The site on this B3/B4 tRNA-binding domain-containing protein from Lactobacillales poses a mixed chemical problem. Hydrophobic side chains lie among charges of both signs and exposed loop backbone, so a nanobody has to cover nonpolar surface without stranding polar groups. All the structures and binding effects here are computed, not measured.

The target sequence is: MTITKQANLEQAQLVTATFGFTNSKKDTAFWDTTLTPLLNEIEADLTLEQIRELPNITATKKAYKAVGLDAARHRPSSDSLLRRVVKGQGLYQINALVDVNNYLSLKLQLPIGSYDLAKIDGPISYQVAEEGAEYAGIGKGAINISHFPTLVDQQDAFGSPISDSTRAMIAPETTEAMLVVYAFGQSPAQLAAIEQTVKTVLQAAFNPEEITTEIIA

The starting nanobody, our first parent sequence, is: QVQLQESGGGLVQPGGSLRLSCTASESISSGYLMGWYRQISGKERELVARIDFYGEDTDYSDSVKGRFTITRDNTKNTVYLQMNSLKRGDTAVYYCNALSYDKGTETFIWGQGTQVTVSS

Predicted starting complex, target first:
């Protein structure tokens, strides 16, 4: 799977992982041992004011502004997750991979998307969406993705660091996935650490036979 | 924007049964957590029952556990609330709710409500 980054996203970075796995509708052990403890830690130790100052949140918002997005209107998905948890609202349980995705997003404080690899027709371009572009949002109908950094395959846009689409949505029956960390302003050492964290968490959660990772800087 | 239409409310005796229906204007199979809420006169709207995206996990308020059952039929874009052993305290306007959840952002969509009256 080849991902090419457009020149107008030169400061944006990706850490990707592709893997085969067995998904499920619910992973109670992961919730009990890993996700809920992180949620409790965040709720206890972080405030809404502190979220605004987190380096990864700030870097993400700066990158959005650089492509013409109004940060007040288009909150990074990582910021939205953190705010929900700090307010004591928790997370909805969706399925095993989506829950791991959201755990990683909270842990790394970066936007993360997961996509059903069988629904992607490569090669992939990481590019800024044109004015007037849309894709189908999860539970929202068509959403305006103008100026979003987006992942686009040979068919159409399927992912962004802001809002998910239904096109390559993870389902309980998904058996092959691509997880994408949308990174901004990271050093090479930071990207390597993100890659290692993703590998470690995916190995523990799903024990895949192989995880193929890539850093696109 | 999904629109929700409730039906099945009415007048019933204590101990009786009613089945509420909520039909969505578009597919609910792709990303909606569906539920029923009620508003008892003079009180805030409260959760009655909720059913997850896949129809497997349900959540009920304590006051209705064992008496009410939520189900969903994605082929008909419809959610049902079977209400058995109705009590006078169940008298309320019942609202269907669809929740879309995208990366920690919630959007709540409400129906217009249907009156359930449990009378002496």
């Amino acid at each position: 799977m080849t991902i090419t980054k457009q020149a107008n996203l030169e400061q944006a970075q990706l850490v990707t992982a592709t893997f085969g796995f067995t998904n499920s509708k619910k992973d109670t052990a992961f919730w009990d041992t890993t996700l809920t403890p992180l949620l409790n830690e965040i709720e206890a130790d972080l405030t809404l004011e502190q979220i605004r100052e987190l380096p990864n949140i700030t870097a993400t918002k700066k990158a959005y502004k650089a492509v013409g997005l109004d940060a007040a209107r288009h909150r990074p998905s990582s910021d939205s997750l953190l705010r929900r948890v700090v307010k004591g609202q928790g997370l909805y349980q969706i399925n095993a991979l989506v829950d791991v995705n959201n755990y990683l997003s909270l842990k790394l404080q970066l936007p993360i998307g997961s996509y059903d690899l069988a629904k992607i027709d490569g090669p992939i371009s990481y590019q800024v969406a044109e004015e007037g572009a849309e894709y189908a949002g999860i539970g929202k109908g068509a959403i305006n993705i103008s100026h979003f950094p987006t992942l686009v395959d040979q068919q159409d846009a399927f992912g962004s660091p802001i809002s998910d689409s239904t096109r390559a949505m993870i389902a309980p029956e998904t058996t092959e996935a691509m997880l994408v960390v949308y990174a901004f302003g990271q050093s090479p050492a930071q990207l390597a650490a993100i890659e290692q964290t993703v590998k470690t968490v995916l190995q523990a959660a799903f024990n895949p036979e192989e995880i193929t990772t890539e850093i696109i800087a | 924007q999904v629109q929700l239409q409730e039906s099945g409310g009415g007048l019933v005796q204590p101990g009786g049964s009613l089945r509420l229906s909520c039909t969505a204007s578009e597919s609910i199979s792709s990303g909606y957590l569906m539920g029923w809420y009620r508003q008892i006169s003079g009180k805030e709207r409260e959760l009655v029952a909720r059913i997850d995206f896949y129809g497997e996990d349900t959540d009920y308020s304590d006051s209705v556990k064992g008496r009410f059952t939520i189900t969903r039929d994605n082929t008909k874009n419809t959610v049902y609330l079977q209400m058995n052993s109705l009590k006078r305290g169940d008298t309320a306007v019942y609202y269907c709710n669809a929740l879309s959840y995208d990366k920690g952002t919630e959007t709540f969509i409400w129906g217009q409500g249907t009156q359930v009256t449990v009378s002496s």

Residues are numbered sequentially along each chain, not by an antibody scheme.

Per the model, binding after Y54S, Y101F and D102S moves neither up nor down, so the parent sequence stays. In CDR2, serine keeps the target's K25 but loses I94, N95 and P172. In CDR3, F101 still packs against target R84 and Y92, trading I94 for L81 and L91. S102 gives up a salt bridge to target K140 but hydrogen-bonds to D164, easing a like-charge encounter. The pose shifts, and gains may offset losses.

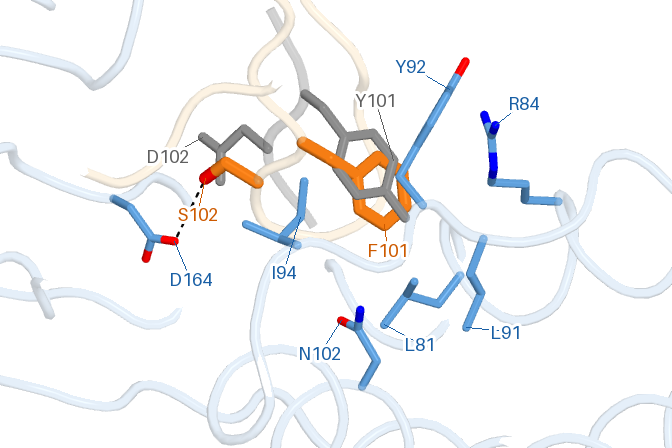
Y101F and D102S near target R84, Y92 and D164, with old side chains gray, new ones orange and target residues blue. In every panel, a dashed line is a polar contact in that particular model; the text counts only contacts that most of the models share.

Set against the parent sequence, the Y54F, D102Y, K103F mutant is predicted to bind far worse. It has no reliable pose, but the changes remove the CDR3 charges that paired with target K140 and D164, plus the Y54 hydroxyl. Aromatic rings plausibly make poor substitutes for those salt bridges.

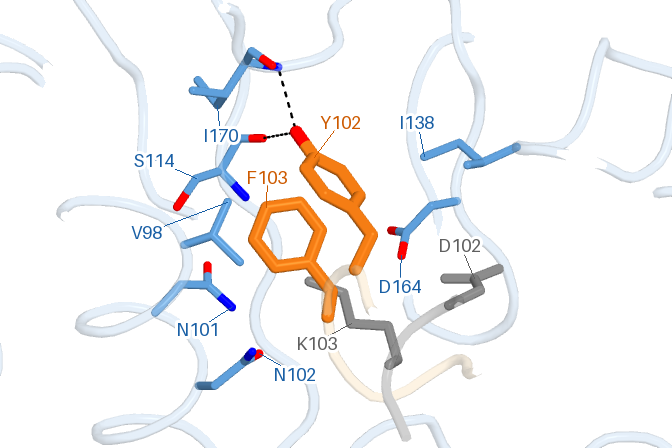
K103F and D102Y near target V98, I138 and D164.

With Y32G, D102N and K103R in place, the binder appears in the model to underperform the parent sequence. Glycine removes a CDR1 ring that lay on target G139, and asparagine cannot form the K140 salt bridge, while arginine preserves the positive charge. The placement is uncertain, and no single change can be blamed.

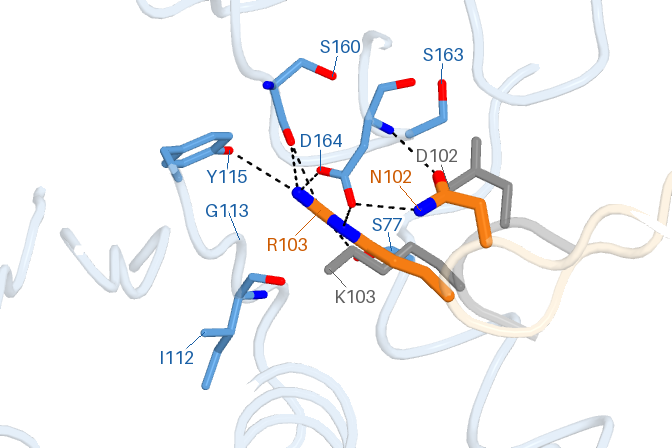
K103R and D102N near target S77, S163 and D164.

The Y32K, Y101L mutant may well bind less tightly than the parent sequence, by prediction. Y32 hydrogen-bonded to the target's G139 backbone, and Y101 packed against R84, Y92 and I94. No dependable pose emerges, though losing both flat rings could cost packing.

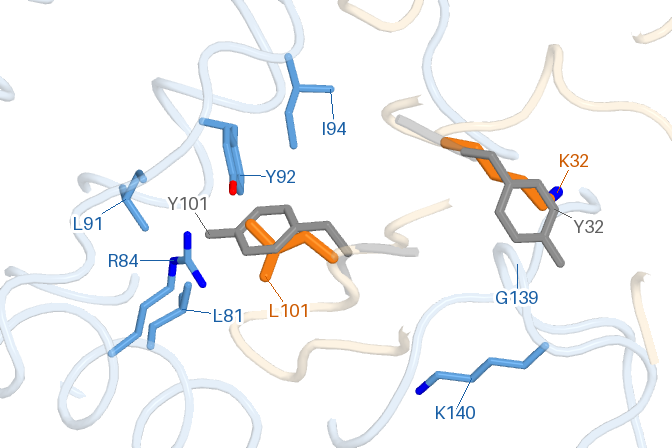
Y101L and Y32K near target R84, Y92 and G139.

After Y32K and Y54R, modelled binding falls sharply. Y54 had packed against target K25, I94 and P172. The new cations could be repelled by target K140 and K25, but the model cannot place this mutant with confidence.

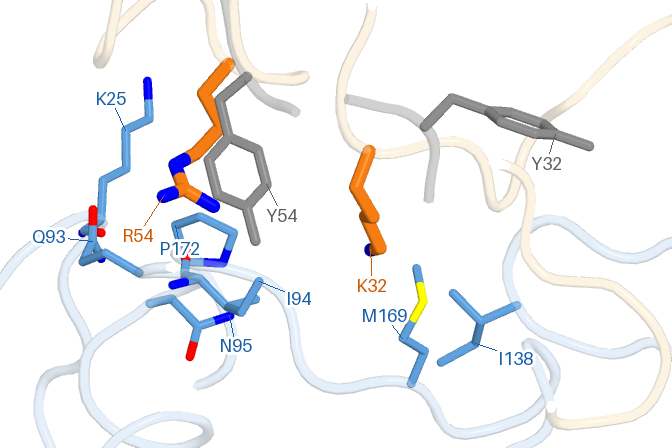
Y54R and Y32K, laid onto the earlier design's pose, near target K25, I94 and P172.

The F108L mutant is computed to be about level with the parent sequence and is not kept. This CDR3 phenylalanine only grazed target Y92, and leucine makes no lasting contact, so there seems little to lose.

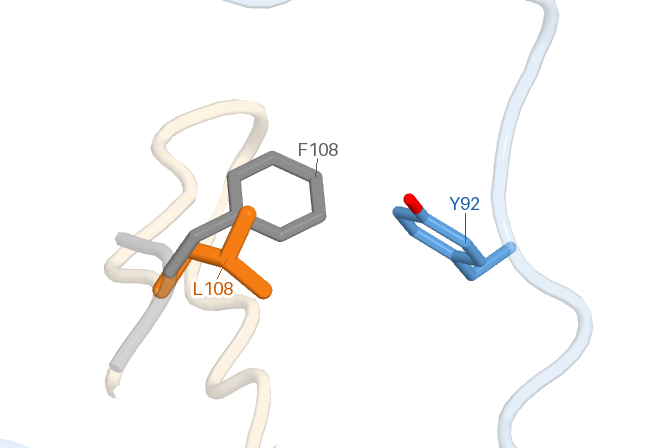
F108L beside target Y92.

With Y101I and G104L, the binder is expected to fall short of the parent sequence. Isoleucine replaces the ring against target R84 and Y92, and leucine adds bulk where glycine just brushed S80, L81 and R84. Crowding or an altered loop shape is possible, though the pose is unresolved.

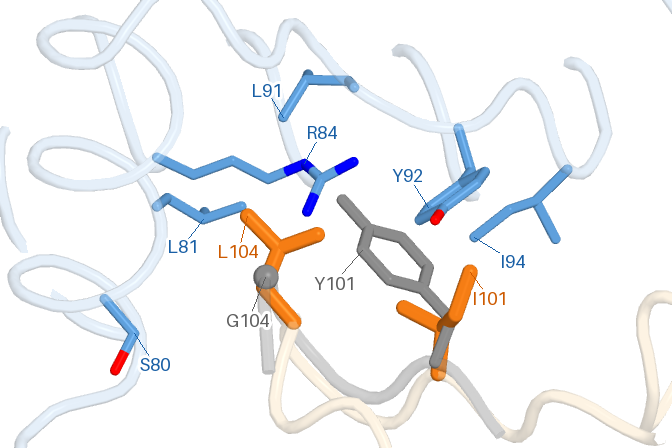
Y101I and G104L near target S80, R84 and Y92.

G31Y with K103R may well tighten binding, the model suggests, and this mutant becomes the parent sequence. Y31 packs on target G139, where glycine had only skimmed I138. R103 keeps lysine's salt bridge to target D164 and its bond to the I112 backbone, adding hydrogen bonds to S77, Y115 and the S160 backbone. Guanidinium can serve several acceptors at once, which probably suits this polar pocket, but the two changes share the credit.

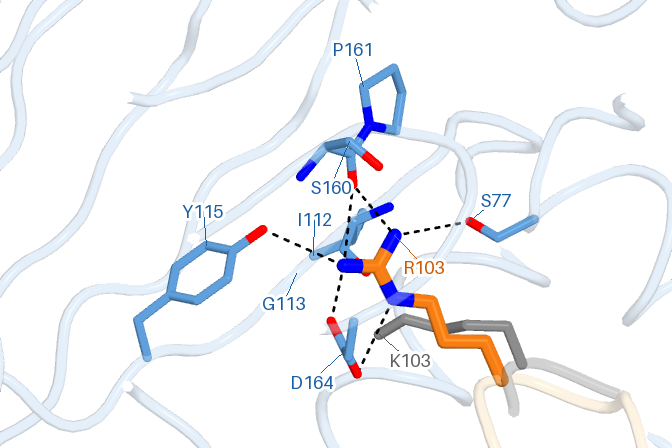
K103R among target S77, I112, Y115, S160 and D164.

Predicted binding after Y54D, Y101E and R103Y moves steeply downward. Carboxylates replace rings that packed on target P172 and Y92, and the arginine's salt bridge to D164 is forfeited. With no trustworthy pose, any of these could be responsible.

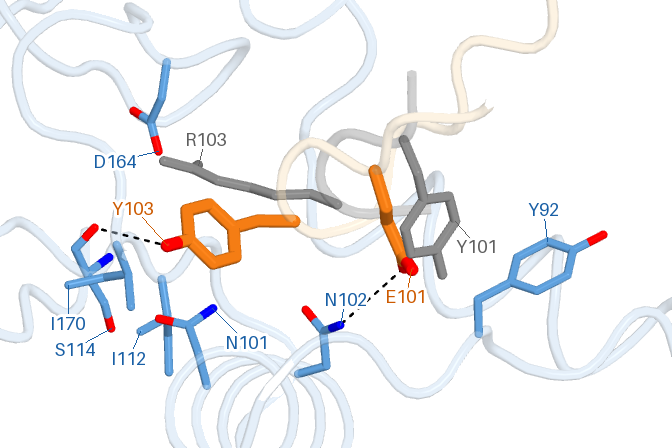
R103Y and Y101E near target Y92, I112 and D164.

Compared with the parent sequence, the S100R mutant is predicted to be inferior. This CDR3 serine hydrogen-bonded to the target's I138 backbone. Arginine still packs on I138 and G139 but loses that bond, suggesting that a short hydroxyl fits this loop better than a long cation.

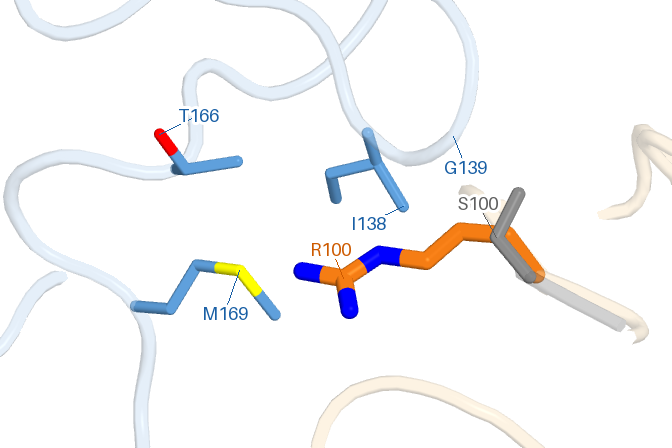
S100R beside target I138 and G139.

With S100H and Y101K, the modelled binder badly underperforms the parent sequence. Histidine replaces the small donor beside target I138, and lysine puts positive charge where a ring lay against R84. Both look unfavorable, although no firm pose is available to check.

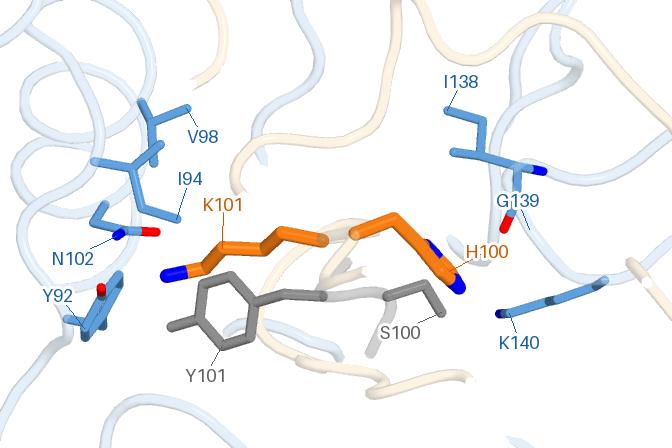
Y101K and S100H near target Y92, I94 and I138.

The Y54E, D102Y mutant may well bind far less tightly, according to the prediction. Glutamate removes the ring on target K25 and P172, while tyrosine may be too bulky for aspartate's place against S163 and D164. Its binding mode remains undetermined.

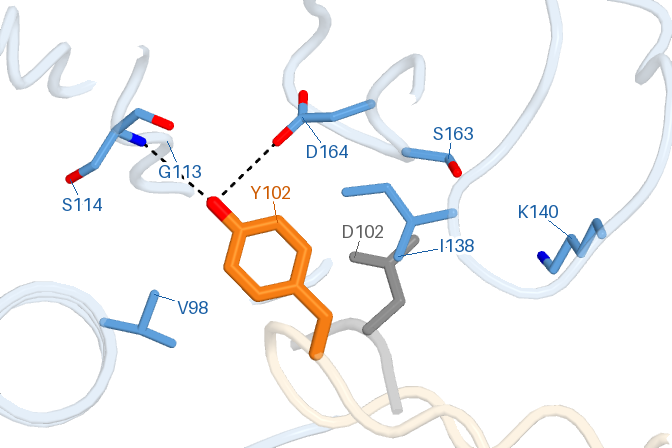
D102Y near target K140, S163 and D164.

Computed binding after F53D and L99F drops a long way. In the parent sequence, F53 has no persistent target contact and L99 packs on target Y92. The mutant yields no convincing pose, and these few contacts do not explain so large a loss.

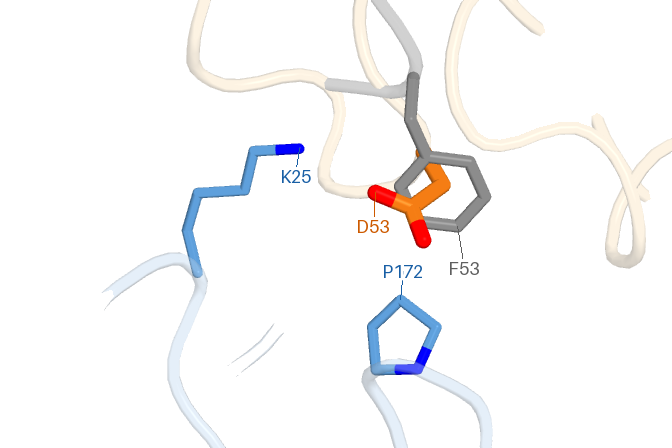
F53D near target K25 and P172.

The Y31F, Y54H, S100Q mutant is modelled as a weaker binder than the parent sequence. F31 still packs on target G139, and Q100 keeps the I138 backbone bond while reaching K140. H54 retains target K25 and P172 but loses the hydrogen bond to the I94 backbone. That may contribute, but with so much preserved, the contacts give only a partial account.

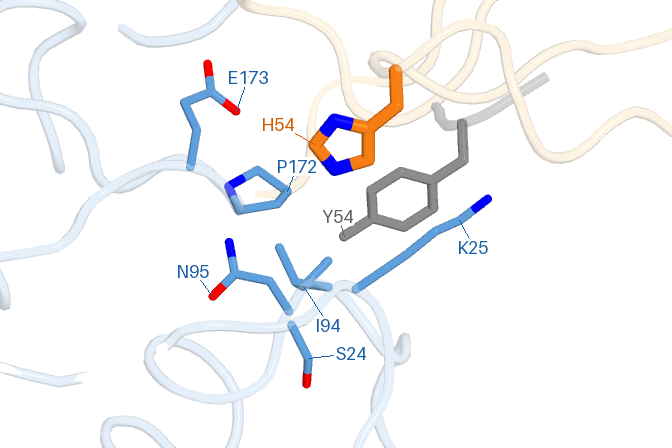
Y54H near target K25, I94 and P172.

With S29P, S30I and D52N, the binder is predicted to outbind the parent sequence by a wide margin, and replaces it. In CDR1, P29 takes up packing on target M169, previously touched by S30, while I30 settles against I94, N95, I170 and P172. Y31 moves from G139 onto V98, I138 and M169. In CDR2, N52 hydrogen-bonds to the target's Q93 backbone, where aspartate had no stable contact. Burying this hydrophobic patch is a likely benefit, and proline may steady the loop, but none of the changes is tested alone.

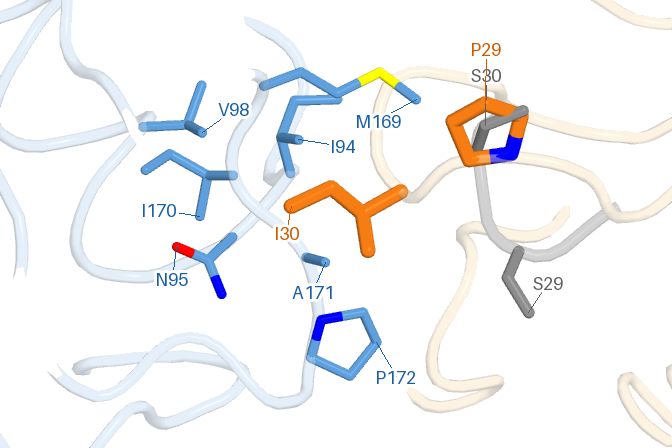
S30I and S29P, with the old binder laid onto the new pose, near target I94, M169, I170 and P172.

Taken alone, E56T may well strengthen binding, per the model, and is carried forward. This CDR2 glutamate formed a salt bridge with target K25; threonine instead packs on K26 and hydrogen-bonds to Q93. The binder's N52 gains a bond to the Q93 side chain, and its D57 pairs with K26. This close polar network seems worth more than the old ion pair.

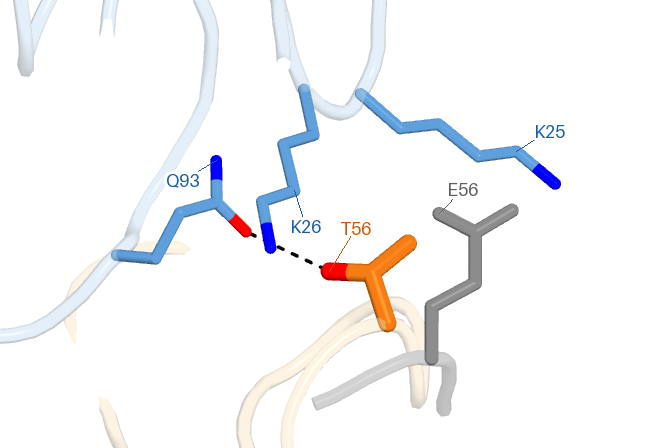
E56T beside target K25, K26 and Q93.

After S100L and Y101D, predicted binding moves far below that of the parent sequence. Leucine packs on target I138 and K140 but cannot make serine's backbone bond. Aspartate keeps only Y92, losing R84 and I94, so its charge apparently does not make up for the ring.

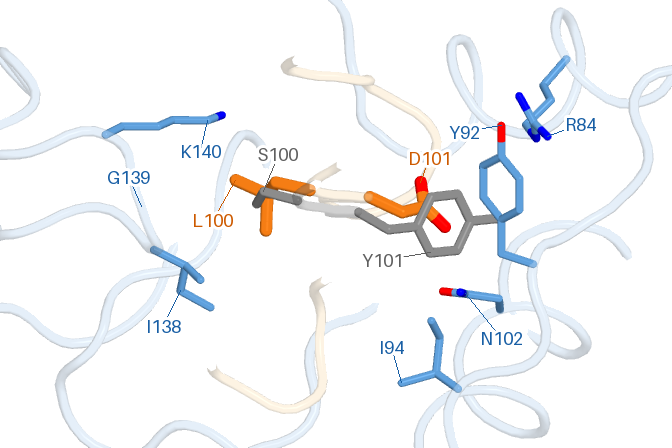
Y101D and S100L near target R84, Y92, I94 and I138.

The best design overall carries S29P, S30I, G31Y, D52N, E56T and K103R. It is predicted to bind far better than the starting nanobody, with a confidently modelled interface.

Its sequence is: QVQLQESGGGLVQPGGSLRLSCTASESIPIYYLMGWYRQISGKERELVARINFYGTDTDYSDSVKGRFTITRDNTKNTVYLQMNSLKRGDTAVYYCNALSYDRGTETFIWGQGTQVTVSS

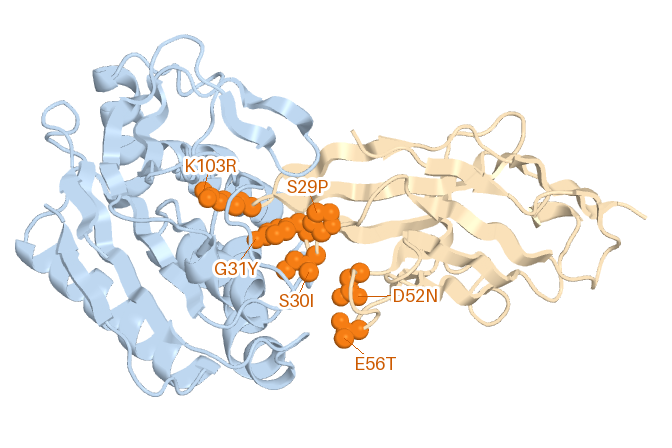
The final complex, with the target pale blue, the binder pale orange and side chains that differ from the start as orange spheres.

For this target, the predictions favor hydrophobic CDR1 residues, P29, I30 and Y31, over the target patch formed by I94, V98, M169, I170 and P172, with the binder's Y32 bonded to the G139 backbone. In CDR2 they favor neutral polar groups at 52 and 56 for target Q93, an acid at 57 for K26, and tyrosine at 54 against K25. CDR3 does best with a small hydroxyl at 100, an aromatic ring at 101 against target R84 and Y92, and arginine at 103 for the pocket around D164. The binder's E106, never varied, pairs with target R84.

The predictions argue against larger residues at binder position 100, charges at 54 or 101, aromatics at 102 or 103, and removing Y32, although most of that evidence comes from combined changes. Serine at 54 and 102 is tolerated alongside F101, so those positions have some latitude, and leucine at 108 makes little predicted difference.